Target, a bacterial aminotransferase: MILCNPSNPSGKVFSRAELQIIADFAIKYDTFVITDEVYEHIVYEPYEHVYFASLPGVADRTISCSSLSKTYSITGWRLGYAIAPPHITENIRKVHDFLTVGAAAPLQEAAVTALNFGDDYYRDLQAHYAAKRDFFLQGLKKLGLKHTVPQGAYYVMVDISEFGVTDDLKFCEWLAQEIGVAAVPCSSFFKNNVNHLIRFHFAKNIETLAEALKRLERLQSVSRPKW

Starting nanobody, numbered sequentially along the chain: EVQLLESGGGEVQPGGSLRLSCAASGFTNPNPDDSWYRQAPGKQREWVSVISYKGHTFYAESVKGRFTISRDNAKNTLYLQMSSLRAEDTAVYYCAKFDDDDDGYPKIYWGQGTLVTVKP

Predicted complex (target, then binder):
Amino acid sequence: MILCNPSNPSGKVFSRAELQIIADFAIKYDTFVITDEVYEHIVYEPYEHVYFASLPGVADRTISCSSLSKTYSITGWRLGYAIAPPHITENIRKVHDFLTVGAAAPLQEAAVTALNFGDDYYRDLQAHYAAKRDFFLQGLKKLGLKHTVPQGAYYVMVDISEFGVTDDLKFCEWLAQEIGVAAVPCSSFFKNNVNHLIRFHFAKNIETLAEALKRLERLQSVSRPKW
Amino acid sequence: EVQLLESGGGEVQPGGSLRLSCAASGFTNPNPDDSWYRQAPGKQREWVSVISYKGHTFYAESVKGRFTISRDNAKNTLYLQMSSLRAEDTAVYYCAKFDDDDDGYPKIYWGQGTLVTVKP
């Protein structure tokens, strides 16, 4: 079982009660759980990140994965870590040593420096992304676009049903070409036919977010895009 | 060596006005985004306003139309003109300078804060 919390693209942060339901299923069916918690430090008030491995009875069956890329803005460095019981980590190390050469030494030294940051860094990070979220959502609301309110991470989904289209990929291509704003079709994240949602991210400087919102104003004069 | 010092806080009646100042020293980035944040008792620090490196101003919805951010680059001073103050505006106000480009680590420089109290 793979669990992403906080979630991309929805920005959902799972409560302790919601995670306990998943934990109970994992215990009942004797299942390993791999968690992707890369956004663990990008969580907005009043929500808090609950680590799945901390729940009763699941520590011995949980592999907690995270990355340095989202917290420390180093996505291109491909640095991350896993936390699991010794008998699992021993096997992970054997596979890792067989498959990879390892990360470059200068990048590993920078990562050690980042991991030594105090609680002030994480508080500042949360304040930073919360400001960008609030600014971007305020702009989307002013434009009359229906959108999600992310509880964590830095993604928002926008409902494009009002434009009378059923192809989110074509809408995103048209949006990039004609409006000049990049988005991701949410059909790429869901098994079933979810074709009415697109994803924006707000991990950009304020001027870039403001320019995107200014360009999106043109949607107010578009009843049905043509491609 | 970067220092930000807020001033101009105090007590005010509802509907009143205050002007906050933030004197900066030791900052070497010529083009930061300058921001005001506030923190009410028992809450997380929240964004209030930003003036971008291009000089464009942006506001949280709760203060839009009542607060005005400005800066004087010659004096290296950031301002927040607050008017039509409400009880909900009671908080410690922080200036912040944001530098998000050099070594892949976002850096936010904070002042120590100035208290604004709007009497009920």

All the structures and binding outcomes we discuss are computed, and none has been measured.

## Round 1

We begin with H56Y+G104N, which the calculation strongly disfavors. In the starting nanobody, His56 in CDR2 hydrogen-bonds to the target's Glu207, while Gly104 in CDR3 grazes the target's Tyr72, Ser73 and Ile74. Either larger side chain might crowd its neighbors, but the variant cannot be placed reliably, so we cannot check. The start remains our working design.

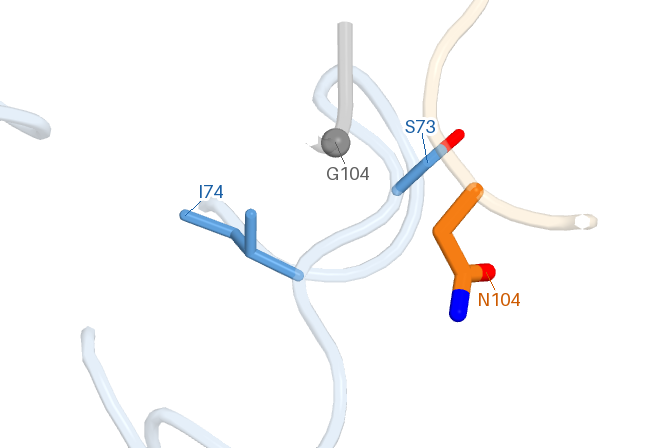
G104N laid onto the starting pose beside target Ser73 and Ile74, with the old side chain gray, the new one orange and target residues blue. Here and below, any dashes link polar atoms that lie close in one sampled model; only those that persist from model to model count as bonds in the text.

## Round 2

Y53G+K54H is predicted to bind far more weakly. The binder's Tyr53 and Lys54 both lean against the target's Glu207. Glycine removes a ring and histidine replaces a positive charge near that acid, either of which could explain why no convincing complex emerges.

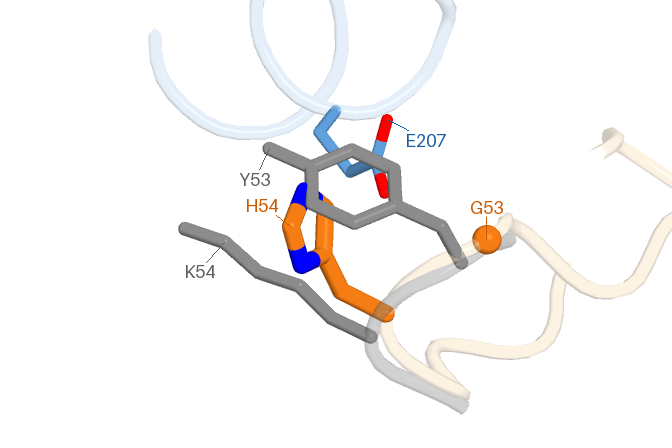
Y53G+K54H beside target Glu207.

## Round 3

S52Y+K54Y comes out far behind in the prediction. The binder's Ser52 hydrogen-bonds to the target's Glu207, with Lys54 alongside it in CDR2. Tyrosine carries its hydroxyl much farther out than serine and may not fit, although the variant's position is too uncertain to tell.

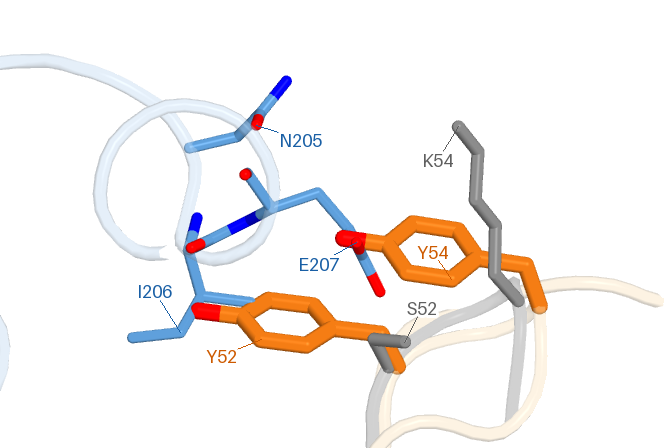
S52Y+K54Y laid onto the earlier pose, with target Asn205, Ile206 and Glu207.

## Round 4

With D33R+G104S, the nanobody is much less likely to bind, by the model. Its Asp33 only brushes the target's Ile206, and its Gly104 skims the loop around target Ser73. Such faint contacts do not explain the loss, and the variant offers no trustworthy arrangement to inspect.

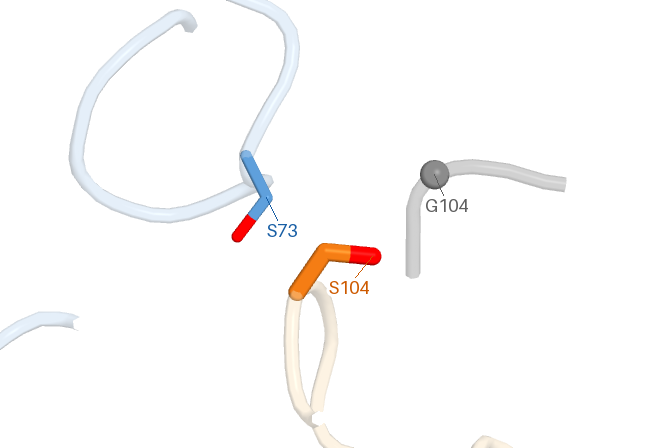
G104S laid onto the earlier pose, next to target Ser73.

## Round 5

H56K+P106L is predicted to diminish binding sharply. The binder gives up the histidine that bonds to target Glu207 and a proline lying lightly against target Ser73 and Tyr121. The new contacts are unresolved, but lysine may miss that bond, or leucine may loosen CDR3.

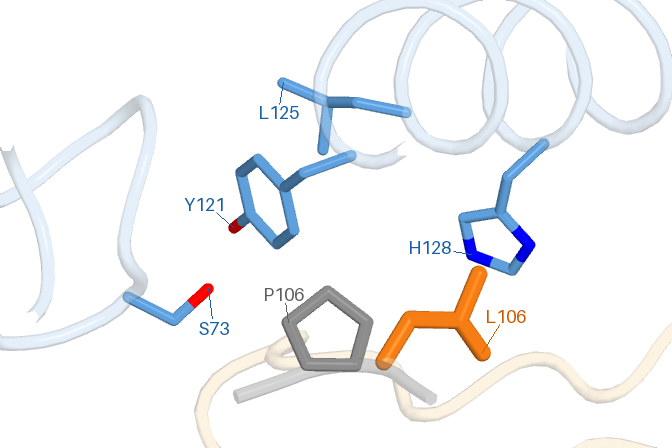
P106L with target Ser73, Tyr121, Leu125 and His128.

## Round 6

F58Y+Y105P is favored by the calculation and becomes the working design. The binder's Tyr58 keeps the ring's contacts with target Phe135, Ile206 and Ala210, and adds a hydrogen bond to Glu207. At binder position 105, proline gives up a bond to the backbone of target Ala110 and contact with Ala114, keeps Phe117, and picks up Tyr72 and Tyr121. The added hydroxyl is an appealing explanation, but either mutation could be responsible.

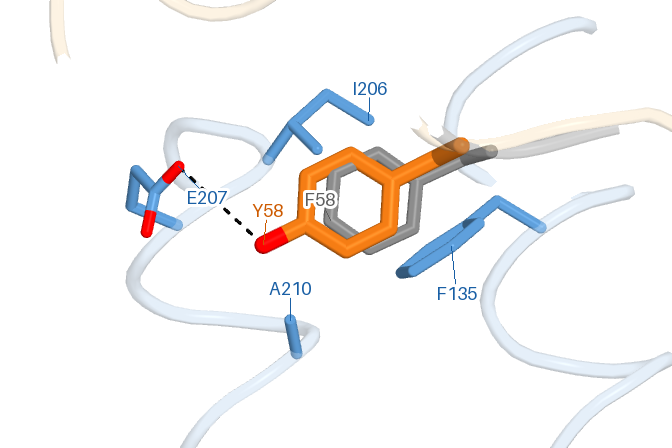
F58Y among target Phe135, Ile206, Glu207 and Ala210.

## Round 7

Next is S52I+F98Y, which falls far behind the new working design in the prediction. Isoleucine cannot reproduce the hydrogen bond from binder Ser52 to target Glu207, and tyrosine lengthens the side chain resting on target His128. Without a dependable complex, we cannot separate these effects.

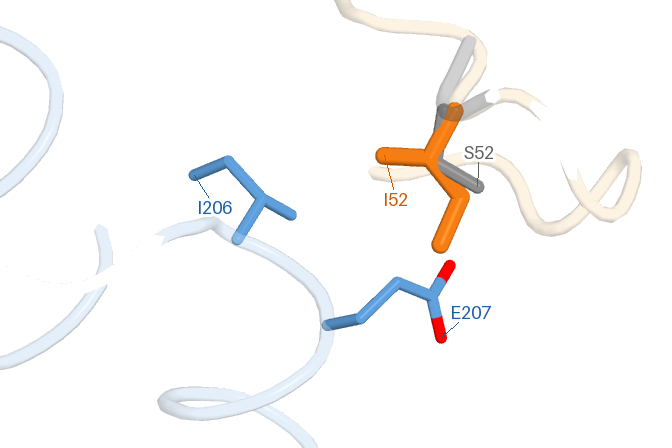
S52I laid onto the earlier pose, beside target Ile206 and Glu207.

## Round 8

The calculation heavily disfavors S52K+F98L. You might expect lysine to suit the target's acidic Glu207, but it may be too long to stand in for serine. Leucine also removes the binder's ring against target His128. The model settles on no clear placement, so both explanations are tentative.

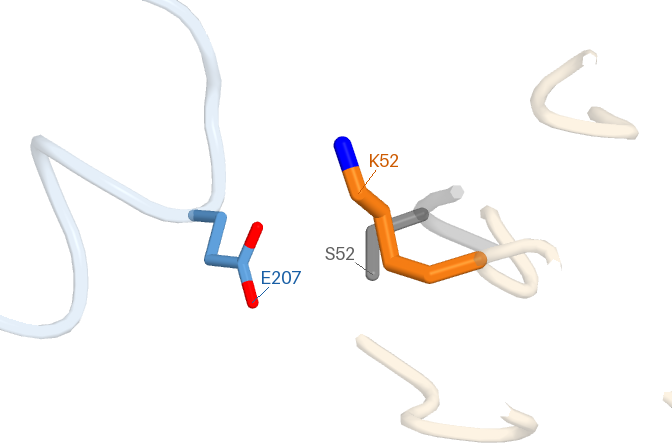
S52K next to target Glu207.

## Round 9

K54Y+Y58R makes binding far less likely, by the model. The binder loses a lysine beside target Glu207 and the ring covering target Phe135, Ile206 and Ala210. Charged arginine plausibly suits that nonpolar patch poorly, though its contacts cannot be established.

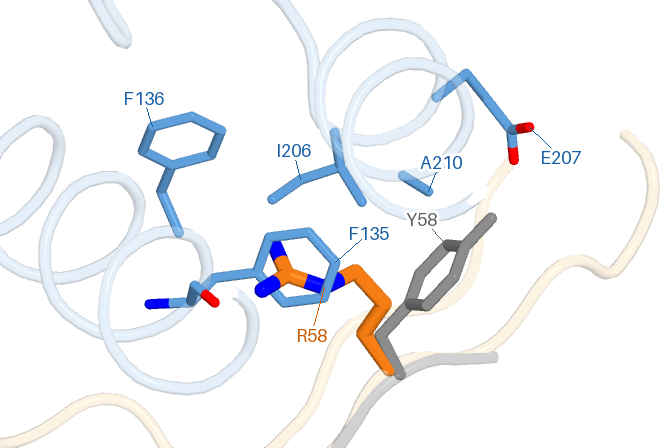
Y58R laid onto the earlier pose, with target Phe135, Phe136, Ile206, Glu207 and Ala210.

## Round 10

Y59V+F98N is predicted to bind much more tightly, and we carry both mutations forward. Binder position 59 bonds to target Gln138 through its backbone, which valine preserves. At binder position 98, a ring resting on target His128 becomes an amide that hydrogen-bonds to it. Farther away, the framework's Gln44 gains hydrogen bonds with target Glu45 and Gln126, so the benefit may partly reflect how the whole nanobody sits.

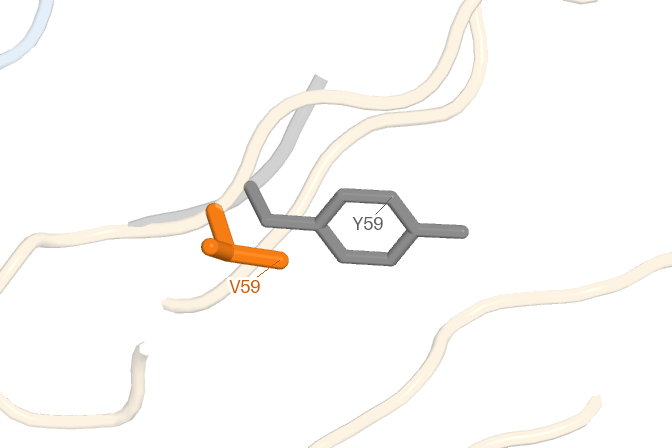
Y59V, with no target residue near enough to draw.

## Round 11

H56N+T57I+D102N comes out ahead in the prediction and becomes the working design. The binder's Asn56 retains the bond to target Glu207, while position 57 makes no lasting contact before or after. Where binder Asp102 hardly reached target Lys204 and Asn205, Asn102 nestles against both and bonds to the latter's backbone, perhaps because an amide can donate a hydrogen bond. The binder's Asn98 loses its bond to target His128, yet the mutations together are favored.

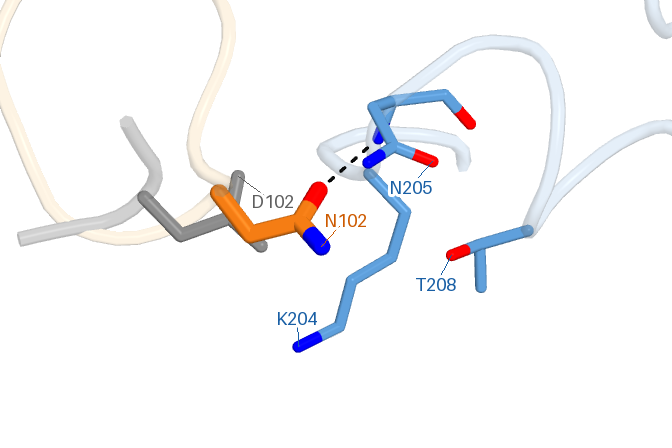
D102N with target Lys204, Asn205 and Thr208.

## Round 12

For Y53P+Y58F, predicted binding is far weaker. The binder's Pro53 scarcely reaches target Glu207. Its Phe58 still covers the nonpolar patch but loses both contact and hydrogen bond with Glu207. Some framework contacts with target Glu45 and Ala131 also disappear. A looser hold on Glu207 is a plausible cause, and both mutations contribute to that loosening.

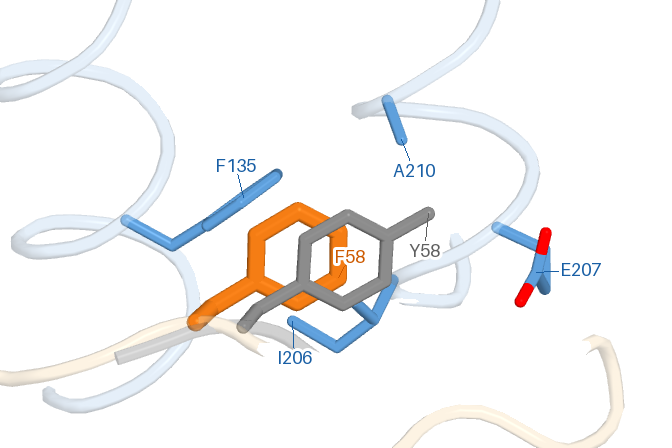
Y58F against target Phe135, Ile206, Glu207 and Ala210.

## Round 13

Y53K+Y58W+P105Y is disfavored by the calculation. The binder's Trp58 touches the same residues as tyrosine but makes no hydrogen bond to target Glu207, and its Lys53 finds no stable partner. Binder Tyr105 stays against target Tyr121 and bonds through its backbone to Ser73, apparently too little to compensate.

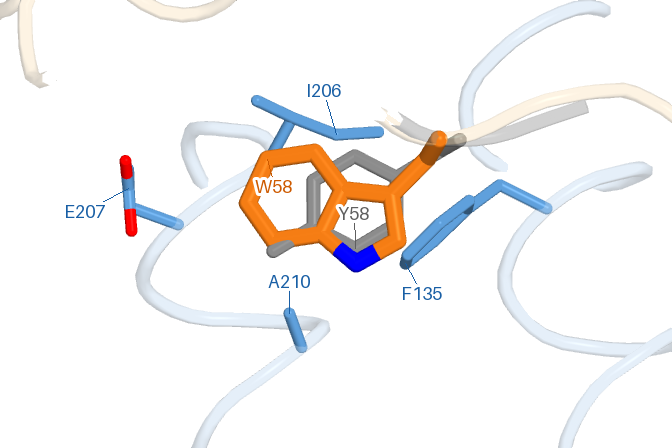
Y58W beside target Phe135, Ile206, Glu207 and Ala210.

## Round 14

Y58L+N98F+N102D is predicted to diminish binding greatly. Of tyrosine's partners, the binder's smaller Leu58 keeps only target Phe135. Its Asp102 lets go of target Lys204 and Asn205, while its Phe98 returns to target His128. The losses along the target from Lys204 to Ala210 probably matter, but we cannot single out one mutation.

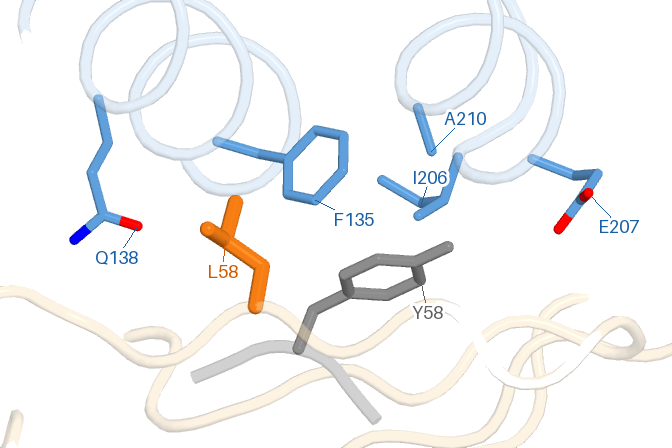
Y58L with target Phe135, Gln138, Ile206, Glu207 and Ala210.

## Round 15

The prediction puts S52H+V59T far behind. The binder's Thr59 preserves the backbone bond to target Gln138. Its His52 touches target Glu207 without hydrogen-bonding, and binder Tyr53, Lys54 and Asn56 no longer press against that glutamate. This suggests that extra bulk pushes CDR2 away, outweighing new CDR3 bonds to target Asn205 and Thr208.

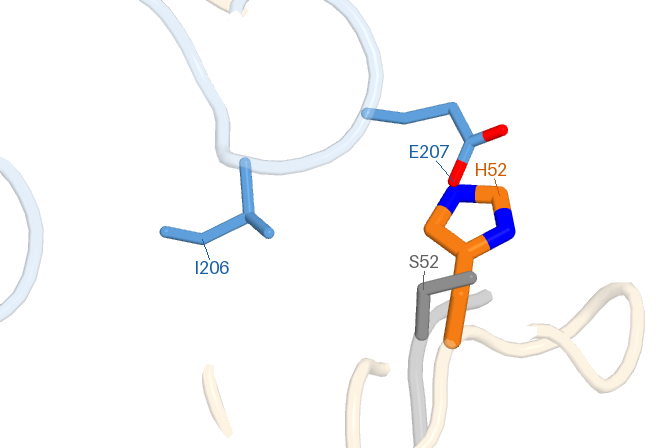
S52H beside target Ile206 and Glu207.

## Round 16

N56K+N102Y leaves the nanobody less likely to bind, by the model. Despite its opposite charge, binder Lys56 only grazes target Glu207, and the hydrogen bond is gone. Binder Tyr102 loses its hold on target Lys204 and Asn205. Compact amides seem to match these sites better.

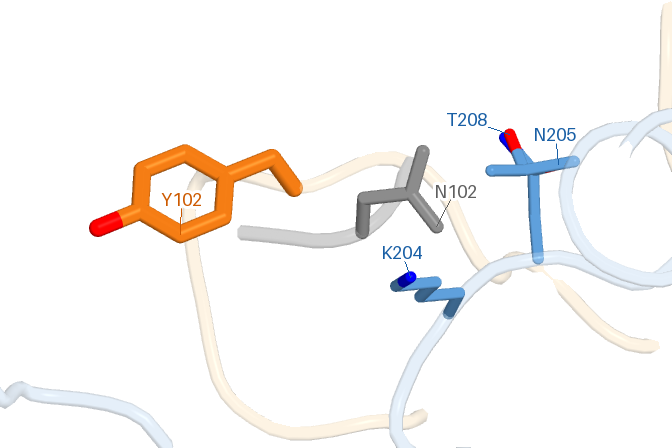
N102Y near target Lys204, Asn205 and Thr208.

## What this target wants

The best design is the one from round 11, carrying H56N+T57I+F58Y+Y59V+F98N+D102N+Y105P. It is predicted to bind far more tightly than the start, with a confidently modelled interface.

Its sequence: EVQLLESGGGEVQPGGSLRLSCAASGFTNPNPDDSWYRQAPGKQREWVSVISYKGNIYVAESVKGRFTISRDNAKNTLYLQMSSLRAEDTAVYYCAKNDDDNDGPPKIYWGQGTLVTVKP

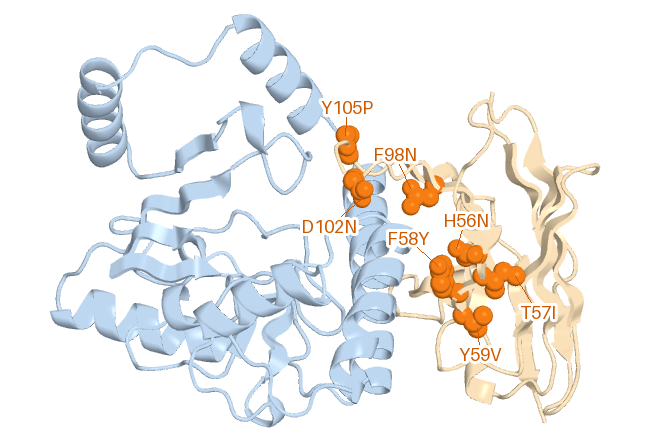
The final complex, with the target pale blue, the binder pale orange and side chains that differ from the start as orange spheres.

The predictions favor a CDR2 that surrounds the target's Glu207: small hydrogen-bonding side chains at binder positions 52 and 56, serine and asparagine here, with Tyr53 and Lys54 alongside. At binder position 58 they favor tyrosine, which covers target Phe135, Ile206 and Ala210 while bonding to the same glutamate.

In CDR3, the favored combination has asparagine at 98, an amide at 102 against target Lys204 and Asn205, and prolines at 105 and 106 against target Tyr121. The framework contributes too, with polar Gln44 at target Glu45 and Gln126, aromatic Trp47 at target Phe135, and Trp110 at target Asp124.

The calculations disfavor variants that enlarge binder position 52 or Gly104, replace Tyr53, Lys54 or Tyr58, or put lysine at 56. Since mutations always come in groups, these preferences are inferences, but they suggest that fit and hydrogen bonding around the target's Glu207 count for more than added positive charge.